# Side-chain requirements of a minibinder against brain fatty acid-binding protein

The binder covers a largely nonpolar surface of brain fatty acid-binding protein, formed by a helix and the loops beside it. It is an 88-residue minibinder that meets this surface mainly with side chains from its β-strands.

Target sequence: MVEAFCATWKLTESQNFDEYMKALGVGFATRQVGNVTKPTVIISQEGDRVVIRTQSTFKNTEISFHLGEEFDETTADDRNCKSVVSLDGDKLVHVQKWDGKETNFVREIKDGKMIMTLTFGDVVAVRHYEKA

Starting binder sequence: GPKLDVFIKKVAENDYSVTVYFNGKEIVKLSGVKSVHTYPMEKTNIILRLILEENKFTLVLFSKIKKKAEVYEVDGGKEESITYYENN

The two are predicted to dock like this:
Amino acid sequence: MVEAFCATWKLTESQNFDEYMKALGVGFATRQVGNVTKPTVIISQEGDRVVIRTQSTFKNTEISFHLGEEFDETTADDRNCKSVVSLDGDKLVHVQKWDGKETNFVREIKDGKMIMTLTFGDVVAVRHYEKA
Amino acid sequence: GPKLDVFIKKVAENDYSVTVYFNGKEIVKLSGVKSVHTYPMEKTNIILRLILEENKFTLVLFSKIKKKAEVYEVDGGKEESITYYENN
């Protein structure tokens, strides 16, 4: 159920995120900021609509969607994506597609922490969040 | 060794004037800076980020050990840079 993800989350740990950003084509200066930024992610639900807000010194973004329904997303790194967010068991799966490419974020709750796995091709990054 | 000197003057809410010197040389002089962020990487390295617009900022990367400062101008994902060396 998406309710388990509904909270305010703060990034506490990150592995391989520089390589993930590099694979996406993010420039060096922007990656340096990304590597030292610890965003706050707020996930909430308004009826059947899910809202994910990301707040940081790098950039603030907000997406609003219904699970399983495609929506337009402009990412923090300025990609214009067709995106779908869905539940796969206990996992919240976010797929982004642009220019014939695809990346995904898999969010899951383990021991009250949110673990986000980011995959682009054979590049995998993991980011850990705790409730604020 | 080399020094990075940062002078910030608040002109109004979300409006700063920022001047940065690398070893006495002026490498950045900006007005209309909306916010300033500093990110320590290691004890001898500093990242200074000067936000001008939502998708536009100046980044200063200072390394005391490598004796250089790099100034990046980032605009909508496009990045241009100048590197300053202590002895060059």

All structures and changes in binding described here are computed, not measured. Each trial makes a substitution in the parent, the best design up to that point, and is compared with it.

## The helix contact and the binder's periphery

In trial 1, the binder carrying N14D is predicted to match the parent in binding the target. Neither asparagine nor aspartate at this binder loop position keeps a contact with the target, which probably explains why the added charge matters little. The parent is retained.

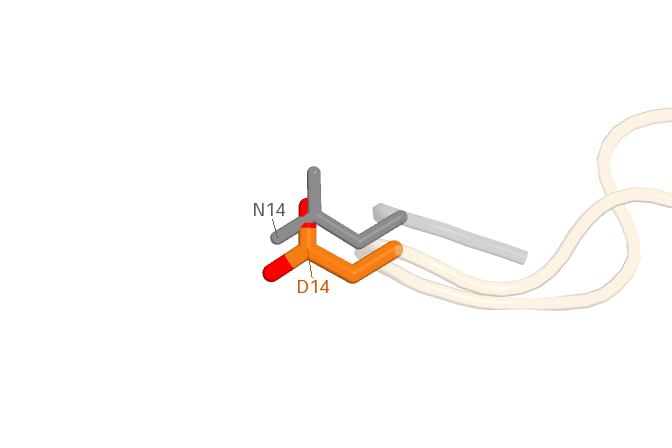
Close-up of N14D, with the old side chain in gray and the new one in orange; target residues, otherwise blue, are too distant to be drawn. Only one of the repeated predictions is pictured each time, with dashes for its possible hydrogen bonds; a bond that most other predictions lack is treated as absent in the text.

The predicted result of trial 2, L61S, is a setback. Leu61, on binder strand 6, rests against Phe28 of the target helix. Serine gives up this contact, and binder Leu59 also loses its contact with target Val33. A small polar side chain appears unable to replace the nonpolar surface that leucine offers the aromatic ring.

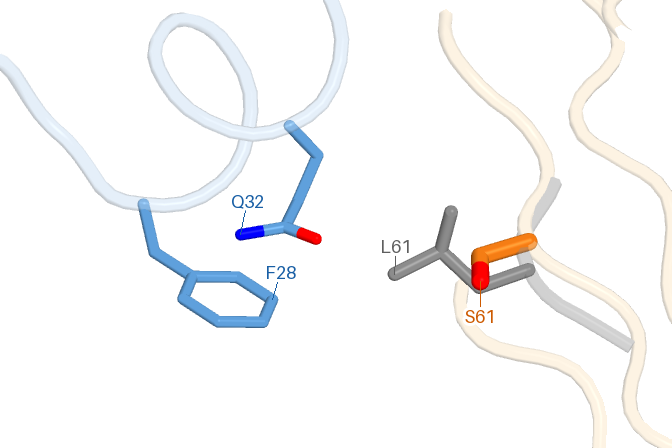
L61S beside target Phe28 and Gln32.

With G77N, in trial 3, computed binding comes out about equal to that of the parent. Gly77 lies in a binder loop and has no lasting contact with the target, while asparagine only grazes target Asp77. So marginal an encounter seems to add little, and glycine stays.

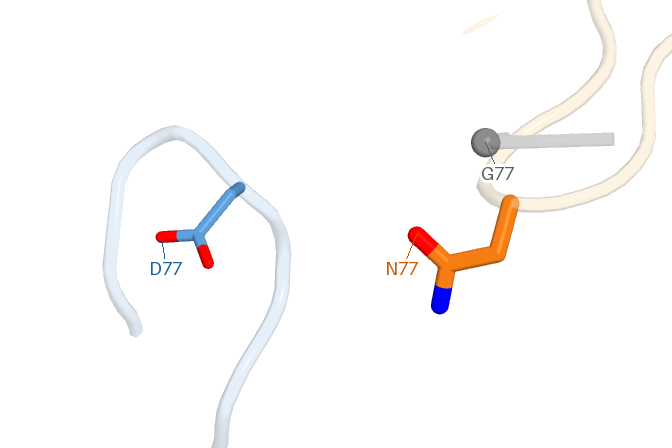
The binder's G77N substitution near target Asp77.

For the A12G variant of trial 4, predicted affinity falls sharply relative to the parent. Ala12, on binder strand 1, does not steadily touch the target, yet the variant cannot be placed on the target with confidence. The contacts do not explain this. One possibility is that glycine, being flexible and a poor strand former, unsettles the binder's fold.

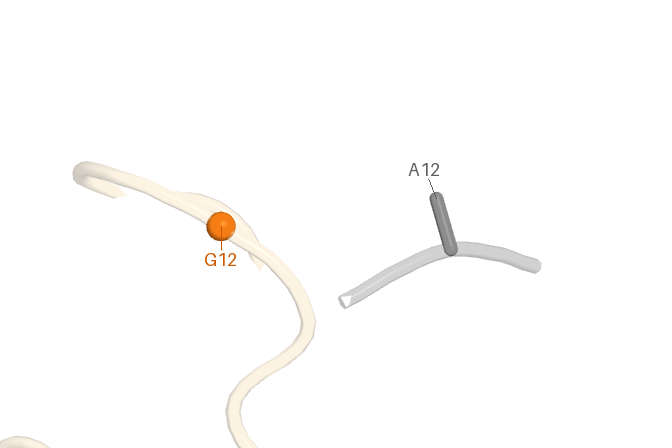
A12G laid onto the parent's pose, with no target residue near enough to draw.

## The Thr57 loop and the start of the target helix

Carrying Y39F, the binder of trial 5 is severely impaired in modelled binding. Tyr39, on binder strand 4, lies against target Val36 and Thr57 and forms a hydrogen bond with Thr57. Phenylalanine keeps the ring but lacks the hydroxyl, and the variant has no reliable pose. The hydrogen bond therefore seems important for positioning the binder.

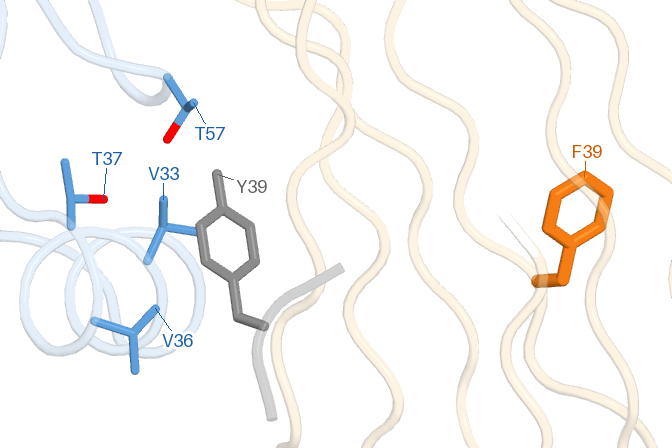
Y39F laid onto the parent's pose, with target Val33, Val36, Thr37 and Thr57.

In trial 6, the binder carrying E79Q is predicted to underperform the parent. Glu79, on binder strand 8, sits against target Gly27 and Ala29 and hydrogen-bonds to the backbone of Phe28, Ala29 and Thr30, as well as to the Thr30 side chain. Glutamine maintains none of these contacts here. The first turn of a helix exposes backbone NH groups and carries a partial positive charge, so it probably suits a carboxylate better than a neutral amide.

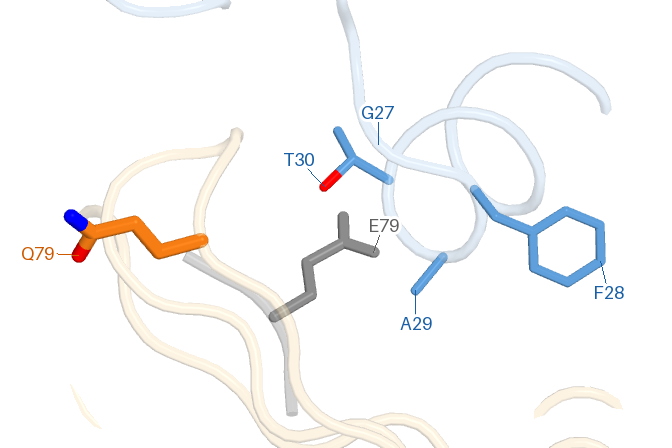
E79Q beside target Gly27, Phe28, Ala29 and Thr30.

Trial 7, R49E, amounts to a large predicted setback. Arg49, on binder strand 5, lies along target Val33 and Phe58 and donates a hydrogen bond to the backbone of Thr57. No dependable placement emerges with glutamate. It is shorter and cannot donate that bond, and it would likely bring a negative charge close to nonpolar side chains.

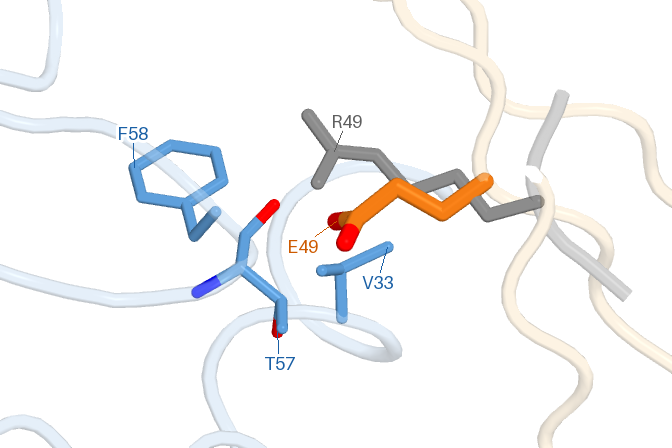
R49E laid onto the parent's pose, with target Val33, Thr57 and Phe58.

With R49Y, in trial 8, predicted binding comes out stronger than for the parent. Tyrosine keeps arginine's contacts with target Val33 and Phe58, and it packs against Thr57 in place of the backbone hydrogen bond. A broad aromatic ring plausibly fits this mostly nonpolar patch well enough to outweigh the lost bond. R49Y is carried forward into the new parent.

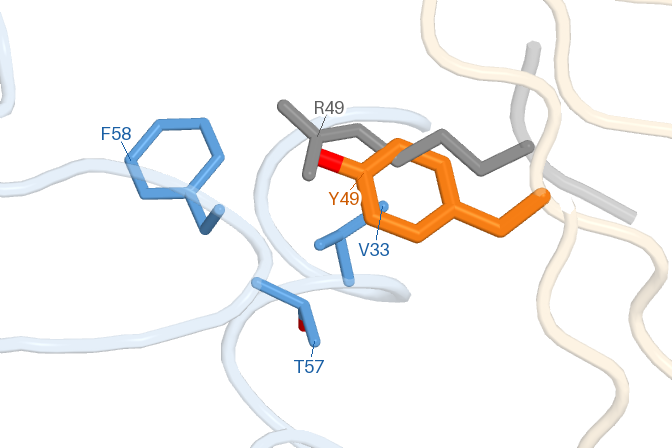
R49Y beside target Val33, Thr57 and Phe58.

For the E79S variant of trial 9, computed affinity drops far below that of the new parent. Serine loses glutamate's hold on target Gly27 through Thr30, the pose shifts, and binder Phe57 and Leu59 both part from target Val33. This suggests that the hydrogen bonds at the start of the helix also keep the neighboring nonpolar contacts aligned.

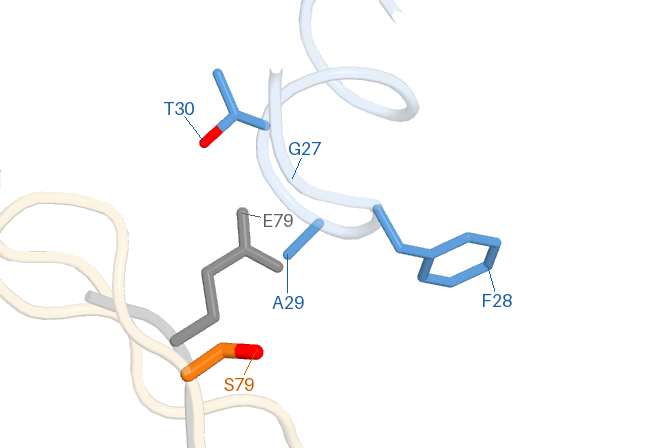
E79S with target residues Gly27 through Thr30.

Carrying Y49N, the binder of trial 10 is predicted to be greatly impaired relative to the parent. Binder Tyr49 spans target Val33, Thr57 and Phe58, whereas the asparagine variant yields no trustworthy pose. Together with the glutamate result, this implies that the site favors the reach and packing surface of tyrosine or arginine over a shorter polar group.

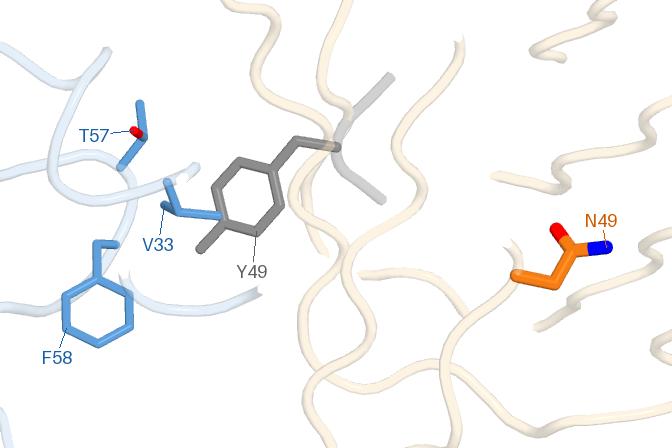
Y49N laid onto the parent's pose, with target Val33, Thr57 and Phe58.

In trial 11, the binder carrying E79I falls far short of the parent in predicted binding. Isoleucine's side chain cannot accept the hydrogen bonds that glutamate receives from target Phe28, Ala29 and Thr30, and the variant's placement is uncertain. Although isoleucine generally suits β-strands, that preference apparently cannot make up for the missing polar group.

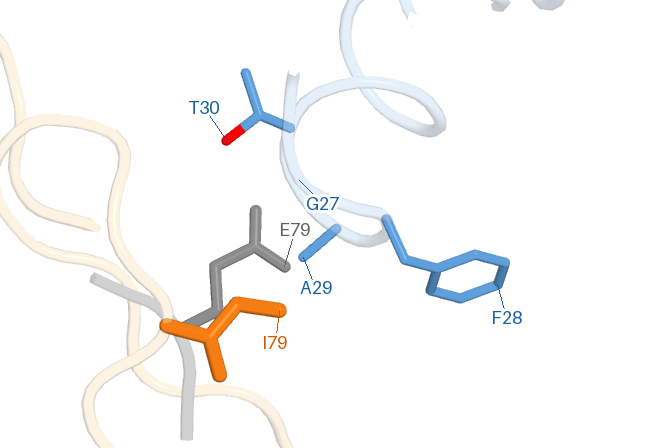
E79I laid onto the parent's pose, with target Gly27 through Thr30.

## The rim near target Lys59 and binder strand 1

The computed result of trial 12, E54K, is a neutral change. Glu54, in a binder loop, has no persistent partner on the target, and lysine merely brushes target Lys59. Reversing the charge has so little effect that electrostatics at this position probably contribute little. The parent keeps Glu54.

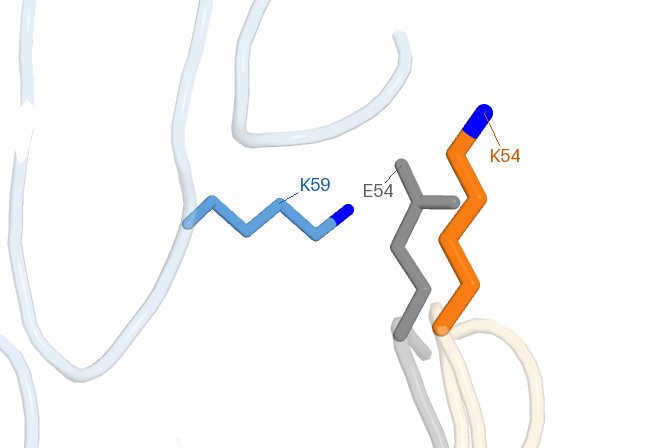
E54K near target Lys59.

With A12S, in trial 13, modelled binding is about equal to the parent's, and the substitution is not adopted. Like alanine, serine on binder strand 1 makes no sustained contact with the target. Both have a β-carbon that glycine lacks, which is consistent with this position supporting the binder's own structure.

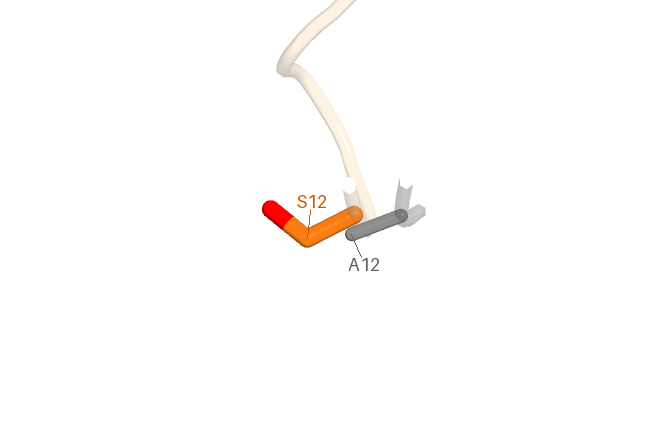
A12S, with no target residue near enough to draw.

## The target helix and its surroundings

For the E79M variant of trial 14, expected affinity falls steeply relative to the parent. Glutamate's network with target Gly27 through Thr30 gives way to a complex that cannot be modelled confidently. Methionine is long and flexible enough to reach the helix, but its thioether is a poor hydrogen-bond acceptor, so reach alone appears insufficient.

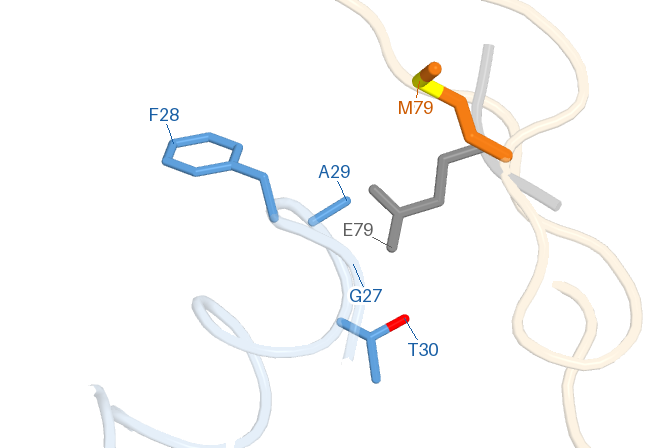
E79M laid onto the parent's pose, with target Gly27 through Thr30.

Carrying L59N, the binder of trial 15 is much weaker than the parent in predicted binding. Leu59, on binder strand 6, nestles against target Ala29, Gln32 and Val33. Asparagine exchanges this packing for a hydrogen bond to the backbone of Ala29. Binder Phe57 also loses target Val33, while binder Glu54 gains a contact with target Lys59. The new interactions seem a poor return for uncovering the nonpolar face of the helix.

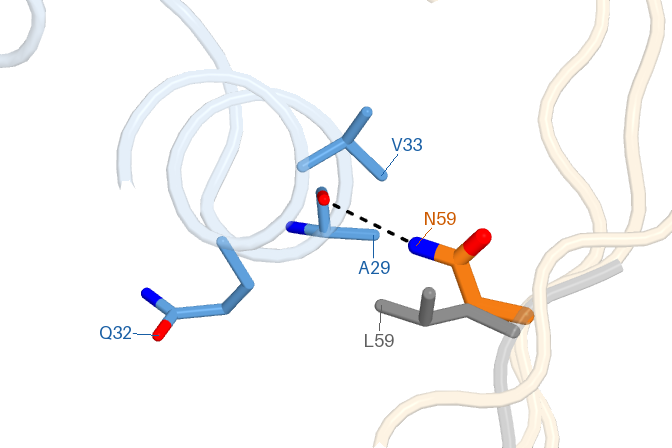
L59N beside target Ala29, Gln32 and Val33.

In trial 16, the binder carrying E79Q, now alongside Tyr49, is predicted to underperform the parent. Of glutamate's interactions at the start of the helix, glutamine retains only a hydrogen bond to the backbone of target Ala29. The penalty is milder than with serine, isoleucine or methionine, perhaps because glutamine preserves both the length of glutamate and a good acceptor oxygen.

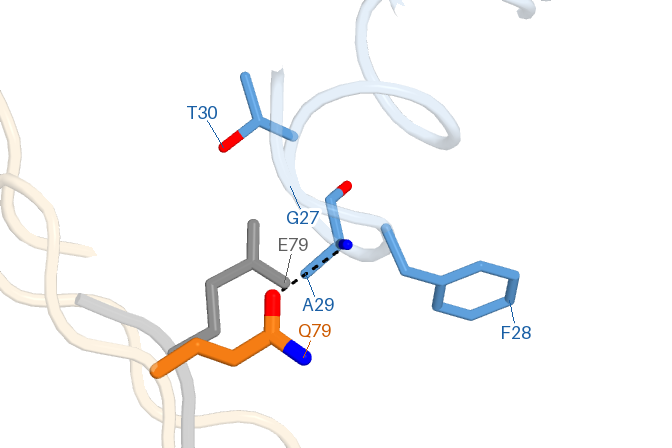
E79Q with target Gly27, Phe28, Ala29 and Thr30.

Trial 17, E54Q, amounts to a neutral change in predicted binding. Glutamine makes only glancing contact with target Lys59, where the parent's glutamate has no stable contact. Negative, positive and uncharged side chains thus fare alike at this binder loop position, as would be expected of a site at the rim. The parent is unchanged.

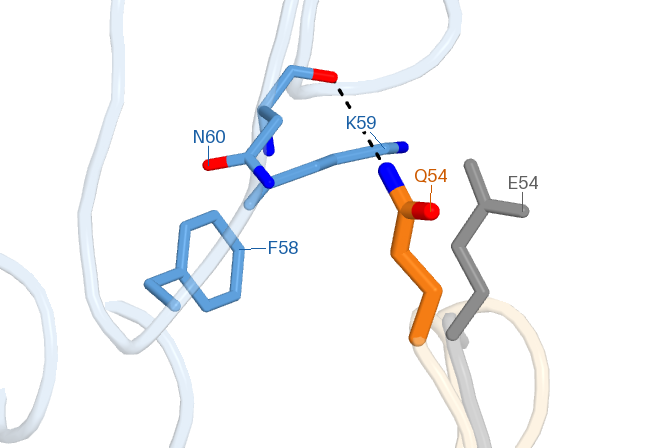
E54Q near target Phe58, Lys59 and Asn60.

With E79T, in trial 18, computed binding comes out far weaker than for the parent. Threonine sustains none of glutamate's contacts with target Gly27 through Thr30. As with serine, its hydroxyl is uncharged and probably sits too close to the binder backbone to cap the target helix.

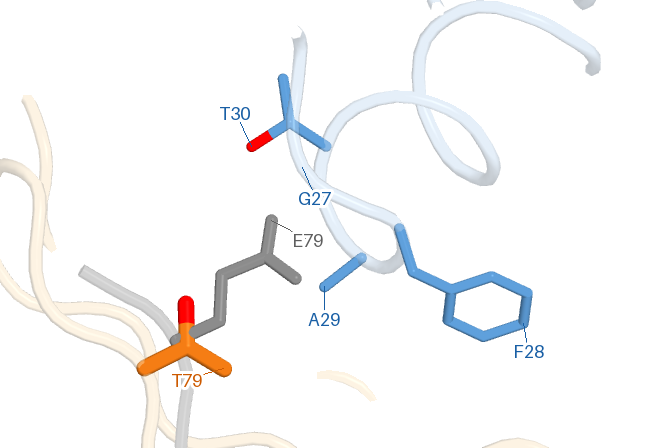
E79T with target residues Gly27 through Thr30.

## Binder strand 4

For the P40Y variant of trial 19, predicted affinity rises far above that of the parent. Neither proline nor tyrosine at this strand 4 position is in steady contact with the target, so the effect appears indirect. On binder strand 5, Leu48 gains contacts with target Gln32 and Val36, and Leu50 with target Val33. Meanwhile, binder Tyr49 leaves target Val33 and Phe58, and binder Asn55 loses its hydrogen bond to target Lys59.

Proline lacks a backbone NH and often interrupts strand pairing. Replacing it may let strand 5 rearrange and present its leucines to the nonpolar helix face, although this trial cannot separate the removal of proline from the addition of tyrosine. P40Y is carried forward.

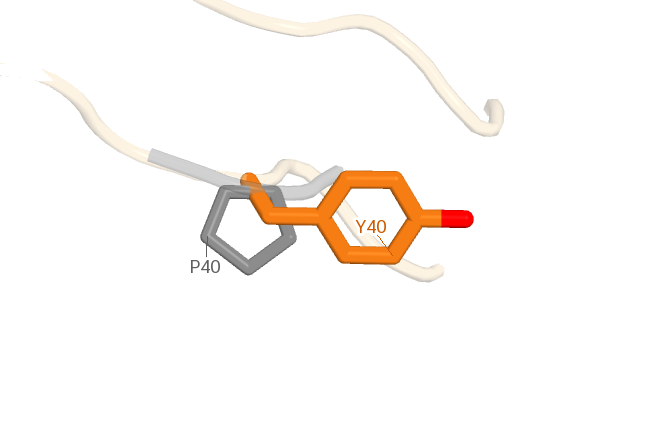
P40Y, with no target residue near enough to draw.

## The interface as a whole

The best design overall combines R49Y and P40Y. It is predicted to bind far better than the starting design, and its interface is modelled with confidence.

Final binder sequence: GPKLDVFIKKVAENDYSVTVYFNGKEIVKLSGVKSVHTYYMEKTNIILYLILEENKFTLVLFSKIKKKAEVYEVDGGKEESITYYENN

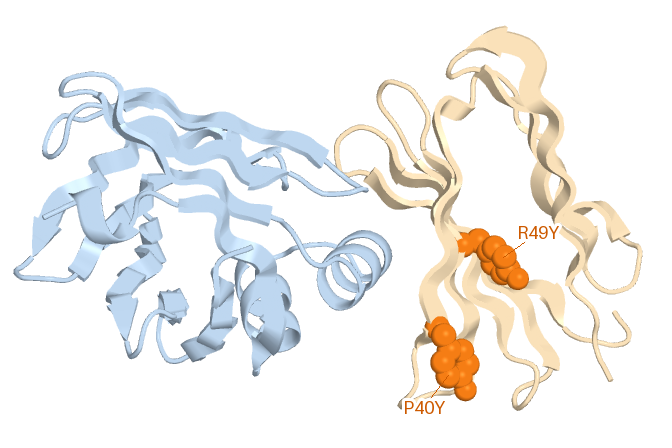
The whole final complex, with the target in pale blue, the binder in pale orange and the side chains introduced by P40Y and R49Y as orange spheres.

The predictions favor a binder that covers the target helix with nonpolar side chains and flanks them with well-placed hydrogen bonds. Binder position 79 needs glutamate to cap the helix at target Phe28 through Thr30. Glutamine is worse there, and serine, threonine, isoleucine and methionine are much worse. Binder position 39 favors tyrosine over phenylalanine, apparently for its hydrogen bond to target Thr57.

Between these anchors, leucine is preferred at binder positions 59 and 61 to the small polar residues tried. In the final model, binder Leu48, Leu50, Leu52 and Phe57 extend the cover over the helix and target Phe58, while binder Tyr72 meets target Phe28 and Ala29 and binder His37 meets target Thr57, though these positions are not tested by substitution. Where binder position 49 faces the target, tyrosine is preferred to arginine, and glutamate and asparagine are best avoided. Its contribution after P40Y is untested.

Away from direct contact, the predictions favor tyrosine over proline at binder position 40 and alanine or serine over glycine at position 12, which argues for avoiding residues that disrupt these strands. The polar and charge changes tried at binder loop positions 14, 54 and 77 make little predicted difference.